Target, a UrcA family protein from Lysobacter: MLIGVSAAGSAVAQEPTDLNTITVLAPRITYQTTRDRESAIPKKLEIAQKSAMVDYGDLDLTRTADLYTLKGRVEAAATRICGELTELFPDGTPSTTVCTRRATDDAMAQVERTARNASR

Starting design, a 94-residue minibinder: SEAARLIRQFAEFANLIQERYPDLDDILIRFRFDLGEDGGEDSSRVTVRLSHEGNSQGFPLSLAEFRAGEASPERERLAARIAETFREREAAAR

The two are predicted to dock like this:
């Protein structure tokens, strides 16, 4: 152990990093407050953004089944965060359906790039 | 339009904050813009609010302060300052 004591510290120092995550970002929900009738310029504007990290450190992305699993996690995360944003801004934009599609598409580009790099 | 410009600027700023939180799940970043009485950037207000795991903190700014980082380094420094302050306050709340 004294000679191998560095093994615990060294092995722990090589623990997985956050490089094994996909970031799912919801499209920005925009809510504009119309001014009083005396002004056409908005007096208030509110915007929210929500993110979720999808871990894939337990997956082998060279395997088709694991790739499908990761895509499912991404779709579930997008659906969840877009639903939460809609609850916060019921009258905001985009719709929950558009929010989910955009967040999913952006995250899928990451998934595809990550899977390609894993095959190299 | 001015609304479109503000939306783009807030989106860019939110992305910078998100880059400071690569290890945090479910962070919510909110922006509220309130037009000042004279319509100027010094009187117009921006509130950046970060929420994570039940902790929510607001960071009030003038629009002028928010826009001072039109050059990338100043915007990055403002985002880092807000993110670091949020993390410090979140840790203190535990």
């Amino acid at each position: 152990m004294l000679i191998g004591v560095s093994a615990a510290g060294s092995a722990v120092a090589q623990e997985p990093t956050d490089l094994n995550t996909i970031t799912v970002l919801a499209p920005r929900i925009t809510y504009q407050t119309t001014r009083d009738r005396e002004s056409a310029i908005p007096k208030k504007l509110e915007i929210a953004q929500k993110s979720a990290m999808v871990d894939y450190g337990d997956l082998d992305l060279t395997r088709t089944a694991d790739l499908y699993t990761l895509k499912g996690r991404v779709e579930a995360a997008a659906t969840r965060i877009c639903g939460e944003l809609t609850e916060l801004f019921p009258d905001g934009t985009p719709s929950t359906t558009v929010c989910t599609r955009r967040a999913t598409d952006d995250a899928m580009a990451q998934v595809e790039r990550t899977a390609r790099n894993a095959s190299r | 339009s001015e609304a479109a410009r503000l939306i783009r600027q807030f989106a860019e700023f939110a992305n910078l904050i998100q880059e400071r939180y690569p290890d945090l799940d479910d962070i919510l970043i909110r922006f509220r813009f309130d037009l000042g009485e004279d319509g100027g950037e010094d009187s117009s207000r921006v509130t950046v609010r970060l929420s994570h795991e039940g902790n929510s903190q607001g960071f009030p700014l003038s629009l002028a302060e928010f826009r001072a980082g039109e050059a990338s380094p100043e915007r990055e420094r403002l985002a880092a300052r807000i993110a670091e302050t949020f993390r410090e306050r979140e840790a203190a709340a535990r």

The site centers on a target strand running from Lys43 to Met53, with helical residues Arg80, Glu84, Leu85 and Leu88 and loop residue Phe89 alongside. The binder's first strand and the following loop pair with it through backbone hydrogen bonds, while the binder's first helix rests on the target's Leu45 and Ile47. All structures and binding effects described here are computed predictions, not measurements. Each design is compared with the best so far, the baseline, which is initially the starting design.

The first design puts glutamine in place of Ala11, a binder helix residue that grazes the target's Gln49. Applied to the baseline, the substitution is predicted to be binding-neutral, and it is not kept. Gln11 only brushes the target's Pro27 and Ile29, suggesting room for a longer polar side chain but little for it to grip.

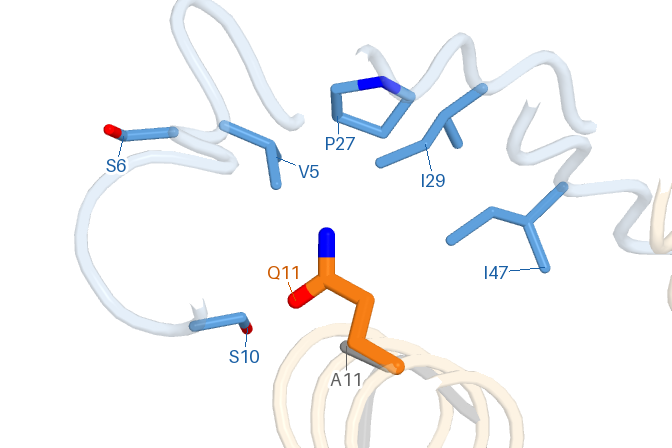
Glutamine in place of Ala11 near the target's Pro27 and Ile29, with the old binder laid onto the new pose, the old side chain gray, the new one orange and target residues blue. Only one of the repeated predictions is pictured each time, with dashes for its possible hydrogen bonds; some don't hold up in repeat predictions, and the text doesn't count them.

Next comes alanine in place of Phe33, a binder strand residue that both pairs with the backbone of the target's Leu45 and packs against it. Carrying alanine, the binder forms a weaker predicted interaction than the baseline. Backbone pairing survives, but the packing goes, as does that of binder Leu35 on target Lys43. A methyl group probably cannot cover the hydrophobic surface that the ring did.

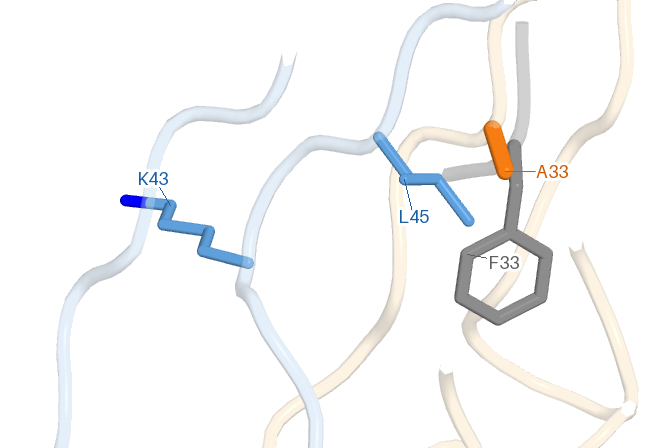
Alanine in place of Phe33, with the target's Lys43 and Leu45.

Glutamate goes in place of the binder's Arg30, a strand residue lying against the target's Phe89. The resulting binder falls far short of the baseline in the prediction. It settles into no reliable pose, so its contacts cannot be read. Arginine suits an aromatic neighbor, and reversing its charge near the target's Glu46 plausibly adds repulsion.

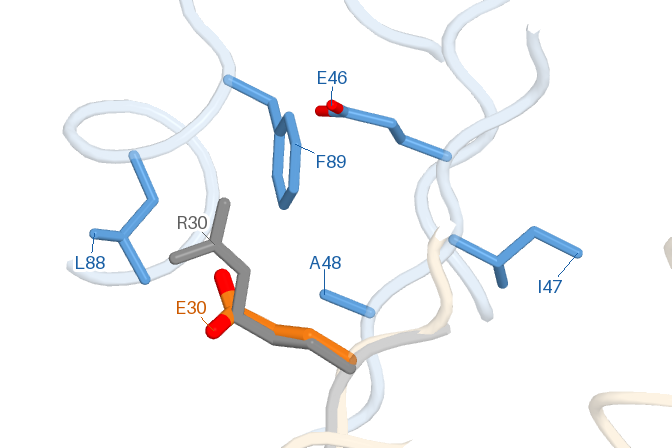
Glutamate in place of Arg30, laid onto the earlier pose, with the target's Glu46, Leu88 and Phe89.

Another design has tyrosine in place of Leu28, which sits on the binder strand in light contact with the target's Ala48, Gln49, Lys50, Leu85 and Leu88. This substitution strongly disfavors predicted binding. Tyrosine packs more fully against most of those residues, but binder Asp26 loses its backbone hydrogen bonds to target Lys50 and Ser51. The bulky ring may pry the strands apart, costing more than its packing returns.

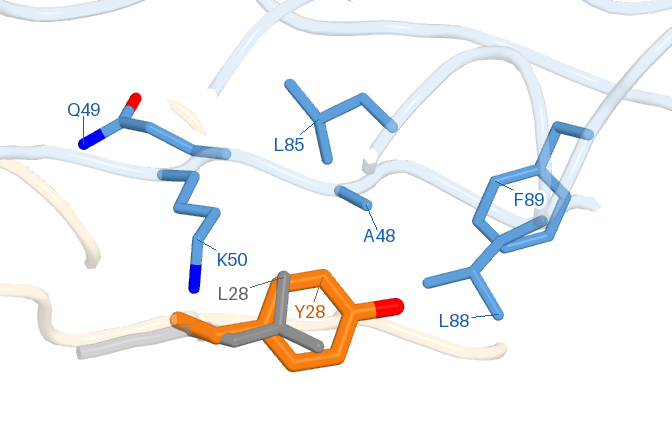
Tyrosine in place of Leu28, among the target's Ala48, Lys50, Leu85 and Leu88.

Two binder substitutions come together: proline in place of Leu35 and valine in place of Arg49. The loop leucine packs on the target's Lys43 and pairs with its backbone, while the arginine, on the second strand, makes no lasting target contact. The modelled interaction is much weaker than the baseline's. Pro35 lies against target Lys43 and Lys44 but, lacking an amide hydrogen, loses the backbone bond, and Val49 stays off the target. This design alone cannot apportion the loss.

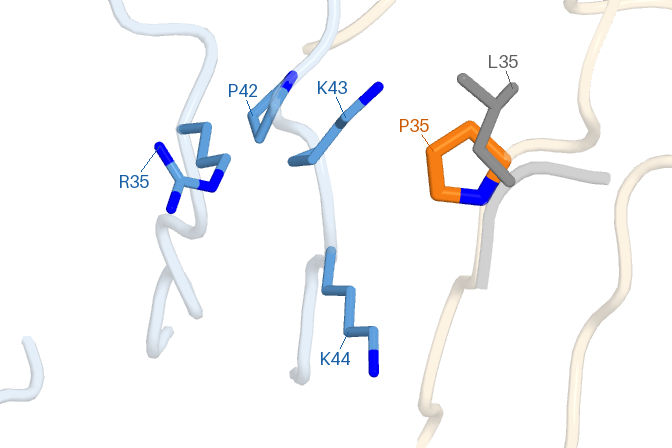
Proline in place of Leu35, with the target's Pro42, Lys43 and Lys44.

With tyrosine in place of Asn15, a binder helix residue just reaching the target's Leu25 and Gln49, the binder is predicted to perform like the baseline, which stays. The ring finds no stable partner on the target, which probably explains why its size adds nothing.

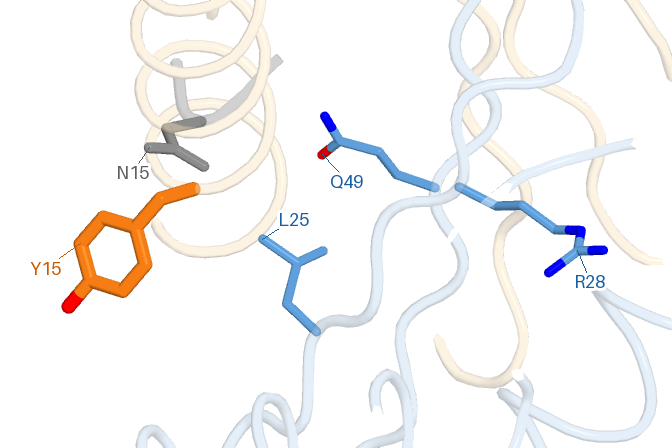
Tyrosine in place of Asn15, with the target's Leu25, Arg28 and Gln49.

The next design has aspartate in place of Arg32 and valine in place of Phe33. These binder strand residues respectively skim the target's Leu45 and Glu46, and pack and pair with Leu45. Together the substitutions heavily disfavor computed binding. Asp32 brings negative charge close to target Glu46, and Val33, like alanine earlier, keeps the backbone bond without the packing. Repulsion and lost hydrophobic cover may both contribute.

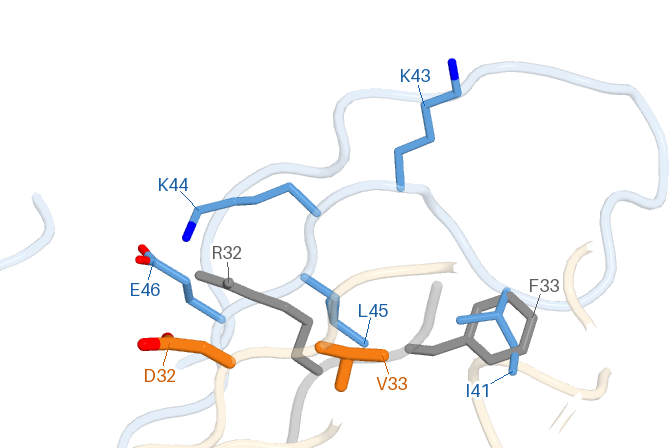
Aspartate in place of Arg32 and valine in place of Phe33, with the target's Lys44, Leu45 and Glu46.

Threonine goes in place of the binder's Leu28, again changing the side chain that grazes the target's Ala48 to Lys50, Leu85 and Leu88. The binder's predicted interaction is weaker than the baseline's. Thr28 hydrogen-bonds to target Lys50, but that apparently does not replace leucine's loose hydrophobic fit. With the tyrosine result, this suggests a preference for a medium-sized nonpolar residue.

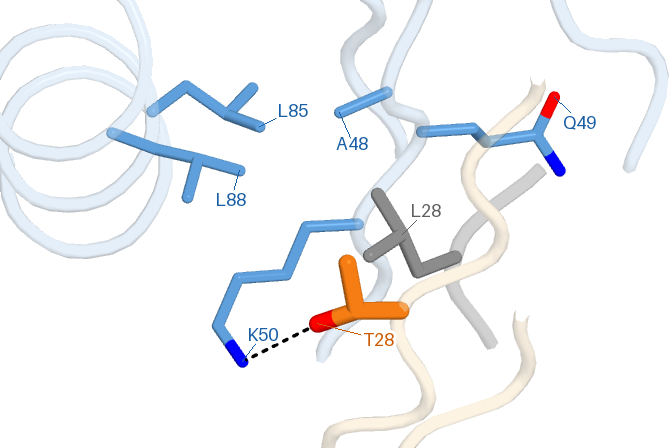
Threonine in place of Leu28, with the target's Ala48, Lys50, Leu85 and Leu88.

Glutamine in place of Asp26 is combined with tyrosine in place of Leu35. The binder's Asp26 makes backbone bonds to the target's Lys50 and Ser51 and a salt bridge to Arg80, though it lies near the like-charged Glu84; its Leu35 holds target Lys43. In the model, this binder underperforms the baseline. Gln26 retains the Ser51 pairing but merely packs on Lys50 and Arg80, while Tyr35 keeps its hold and spreads onto target Ile41 and Pro42. The lost salt bridge is a plausible cause, though neither substitution is tested alone.

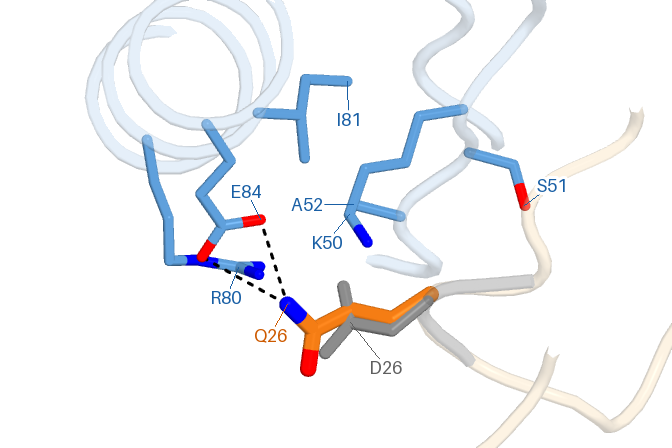
Glutamine in place of Asp26, with the target's Lys50, Ser51, Arg80 and Glu84.

Glutamine in place of Ala11 returns, with leucine in place of Tyr21. The binder's alanine grazes the target's Gln49, and its loop tyrosine grazes Met53. The pair favors predicted binding, and this design becomes the baseline. Gln11 lightly touches target Pro27 and Gln49, and Leu21 has no persistent target contact. Since glutamine alone was neutral, the gain seems to need Leu21, by itself or in combination, but the contacts do not explain it.

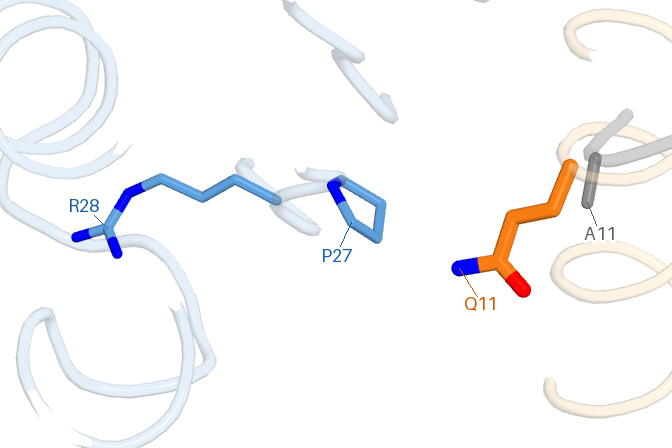
Glutamine in place of Ala11, with the target's Pro27 and Arg28.

On this baseline, threonine goes in place of Ile27, a binder strand residue paired with the backbone of the target's Ser51. The computed interaction matches the baseline's, so isoleucine stays. Thr27 keeps the pairing and adds a hydrogen bond to Ser51, while binder Glu2 and Phe33 lose packing on target Ala40 and Ile41, respectively. Both side chains are beta-branched and suit a strand, which may explain the tolerance.

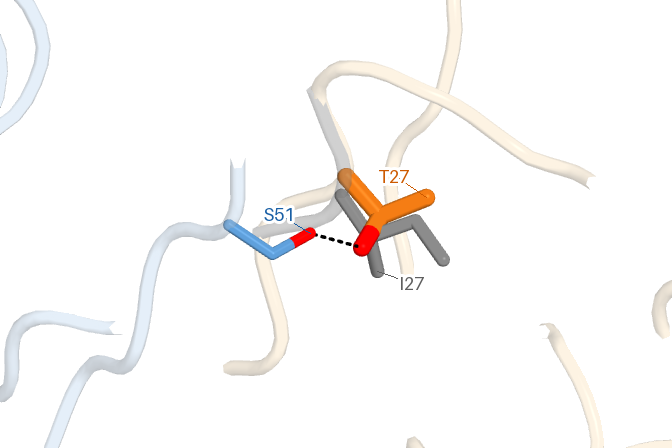
Threonine in place of Ile27, with the target's Ser51.

Methionine goes in place of the binder's Gln18, a helix residue that packs on the target's Leu25 and hydrogen-bonds to Ser51. Predicted performance is level with the baseline, and the substitution is set aside. Met18 packs on both residues, and binder Asn15 gains a hydrogen bond to target Gln49. These gains may offset the lost polar contact.

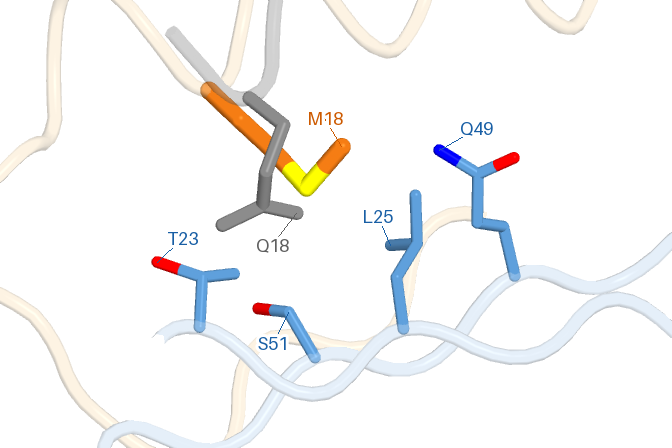
Methionine in place of Gln18, with the target's Leu25, Gln49 and Ser51.

Another design carries proline in place of Leu6 and alanine in place of Arg30. In the baseline, the binder's helical Leu6 rests on the target's Pro42, while its Arg30 forms a salt bridge with Glu46 and lies against Ala48 and Phe89. The substitutions sharply disfavor modelled binding. Ala30 retains only Ala48, Pro6 just reaches target Ile47, and the start of the binder helix loses its packing on target Ala40 to Pro42. Proline may distort the helix while alanine removes charge and reach; their shares are unresolved.

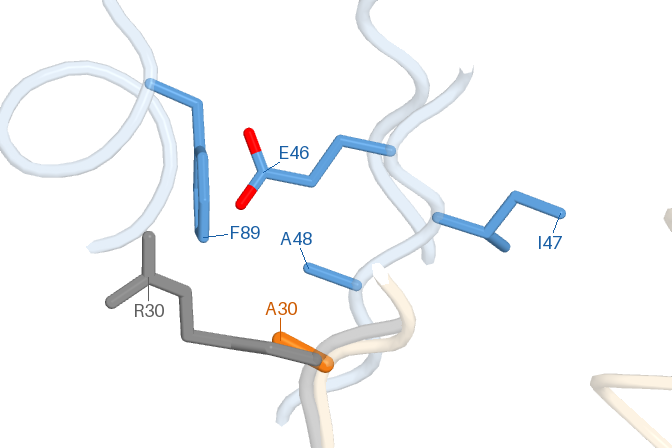
Alanine in place of Arg30, with the target's Glu46, Ala48 and Phe89.

Valine goes in place of Phe31, a binder strand residue that engages the target's Ile47 through backbone pairing. Carrying valine, the binder forms a stronger predicted interaction than the baseline and replaces it, keeping Gln11 and Leu21. The pairing persists, binder Gln11 now packs on Ile47, and binder Arg30 packs on target Glu46. A smaller, strand-favoring side chain may let its neighbors settle closer to the target.

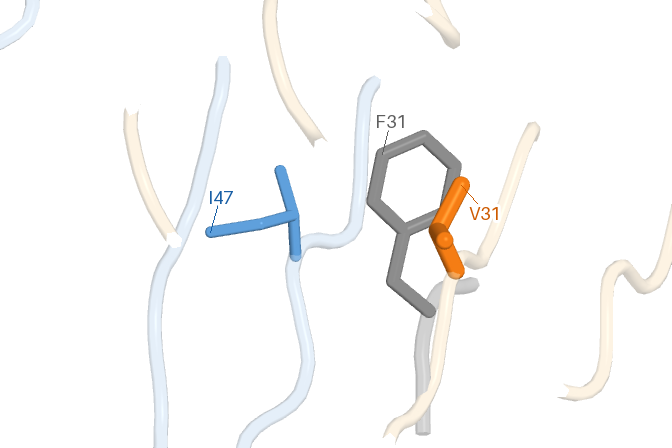
Valine in place of Phe31, with the target's Ile47.

Proline in place of Leu35 now appears alone, at the binder loop position that packs and pairs with the target's Lys43. This binder is predicted to perform like the baseline, and leucine is retained. Pro35 keeps the packing without the backbone bond, so that bond seems dispensable here. The earlier large loss therefore points toward valine at binder position 49 or the combination, although the baseline has since changed.

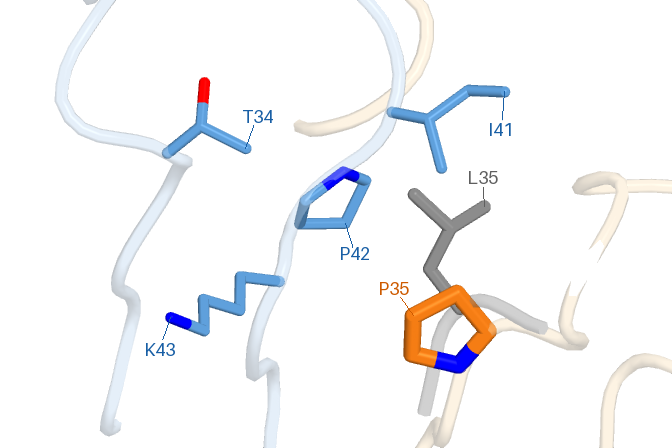
Proline in place of Leu35, with the target's Ile41, Pro42 and Lys43.

Threonine in place of Ile27 is joined by valine in place of Pro60. The binder's Ile27 pairs with the target's Ser51, while its Pro60, on the third strand, has no regular target contact. The combination strongly disfavors predicted binding. The pose shifts, Thr27 loses the pairing and only skims target Gln49 to Ser51, and Val60 remains off the target. Threonine was neutral on the previous baseline, so an indirect effect of Val60 on the binder's fold is possible, but it is not isolated.

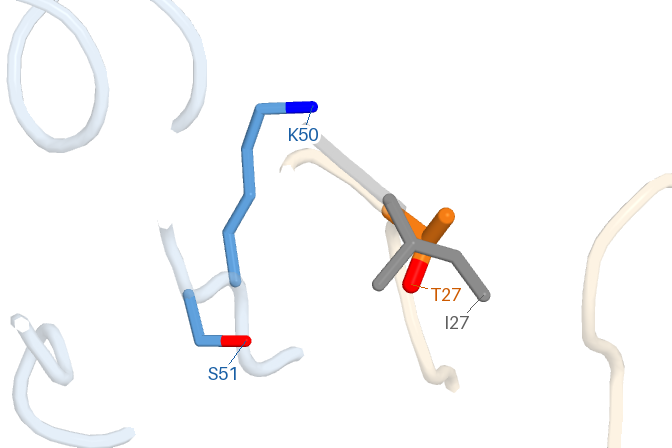
Threonine in place of Ile27, with the target's Lys50 and Ser51.

Leucine goes in place of Ile7, a binder helix residue nestled against the target's Ile29, Leu45 and Ile47. The expected interaction is weaker than the baseline's. Leu7 keeps only Ile47, and the pose shifts, with binder Phe10 leaving target Leu45 for Ala48 and Gln49. The two side chains are isomers, so branching shape probably matters in this hydrophobic patch.

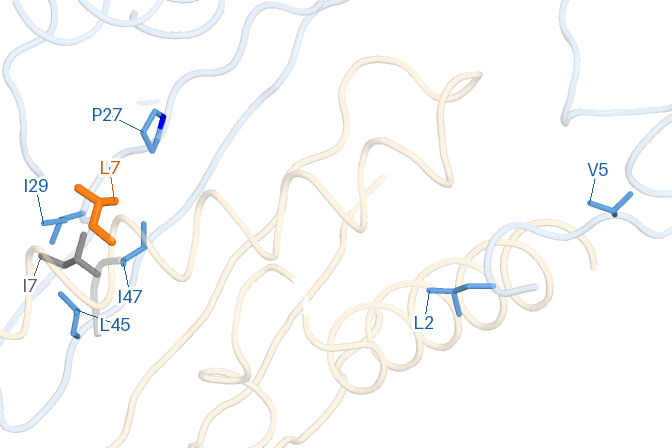
Leucine in place of Ile7, with the target's Ile29, Leu45 and Ile47.

The best design overall carries glutamine in place of Ala11, leucine in place of Tyr21 and valine in place of Phe31. It is predicted to bind better than the starting design, and its modelled interface is confident.

Final sequence: SEAARLIRQFQEFANLIQERLPDLDDILIRVRFDLGEDGGEDSSRVTVRLSHEGNSQGFPLSLAEFRAGEASPERERLAARIAETFREREAAAR

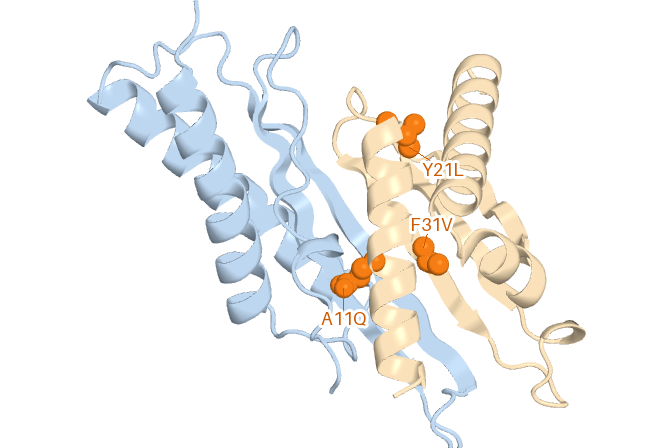
The final complex, with the target pale blue, the binder pale orange and side chains that differ from the start as orange spheres.

For this target, the predictions favor a binder strand whose positions 26, 27, 29, 31 and 33 pair with the target's backbone from Ser51 to Leu45. Along it they favor aspartate at 26 near target Lys50 and Arg80, medium-sized leucine at 28, arginine at 30 against target Glu46 and Phe89, compact valine at 31, and a large hydrophobic side chain at 33 over target Leu45. The binder helix covers target Leu45 and Ile47 with Leu6, Ile7 and Phe10, and isoleucine is preferred to leucine at 7. Gln11 with Leu21 is also favored, for reasons that remain unclear, while binder positions 15, 18 and 35 each tolerate a different kind of side chain.

The predictions argue against a bulky ring or small polar residue at binder position 28, a small residue at 33, and glutamate at 30. Less certainly, because these come only in pairs, they argue against aspartate at 32, loss of charge at 26 or 30, proline at 6, and valine at 49 or 60. Extra contacts alone do not ensure better predicted binding, especially when they come at the expense of the central strand pairing.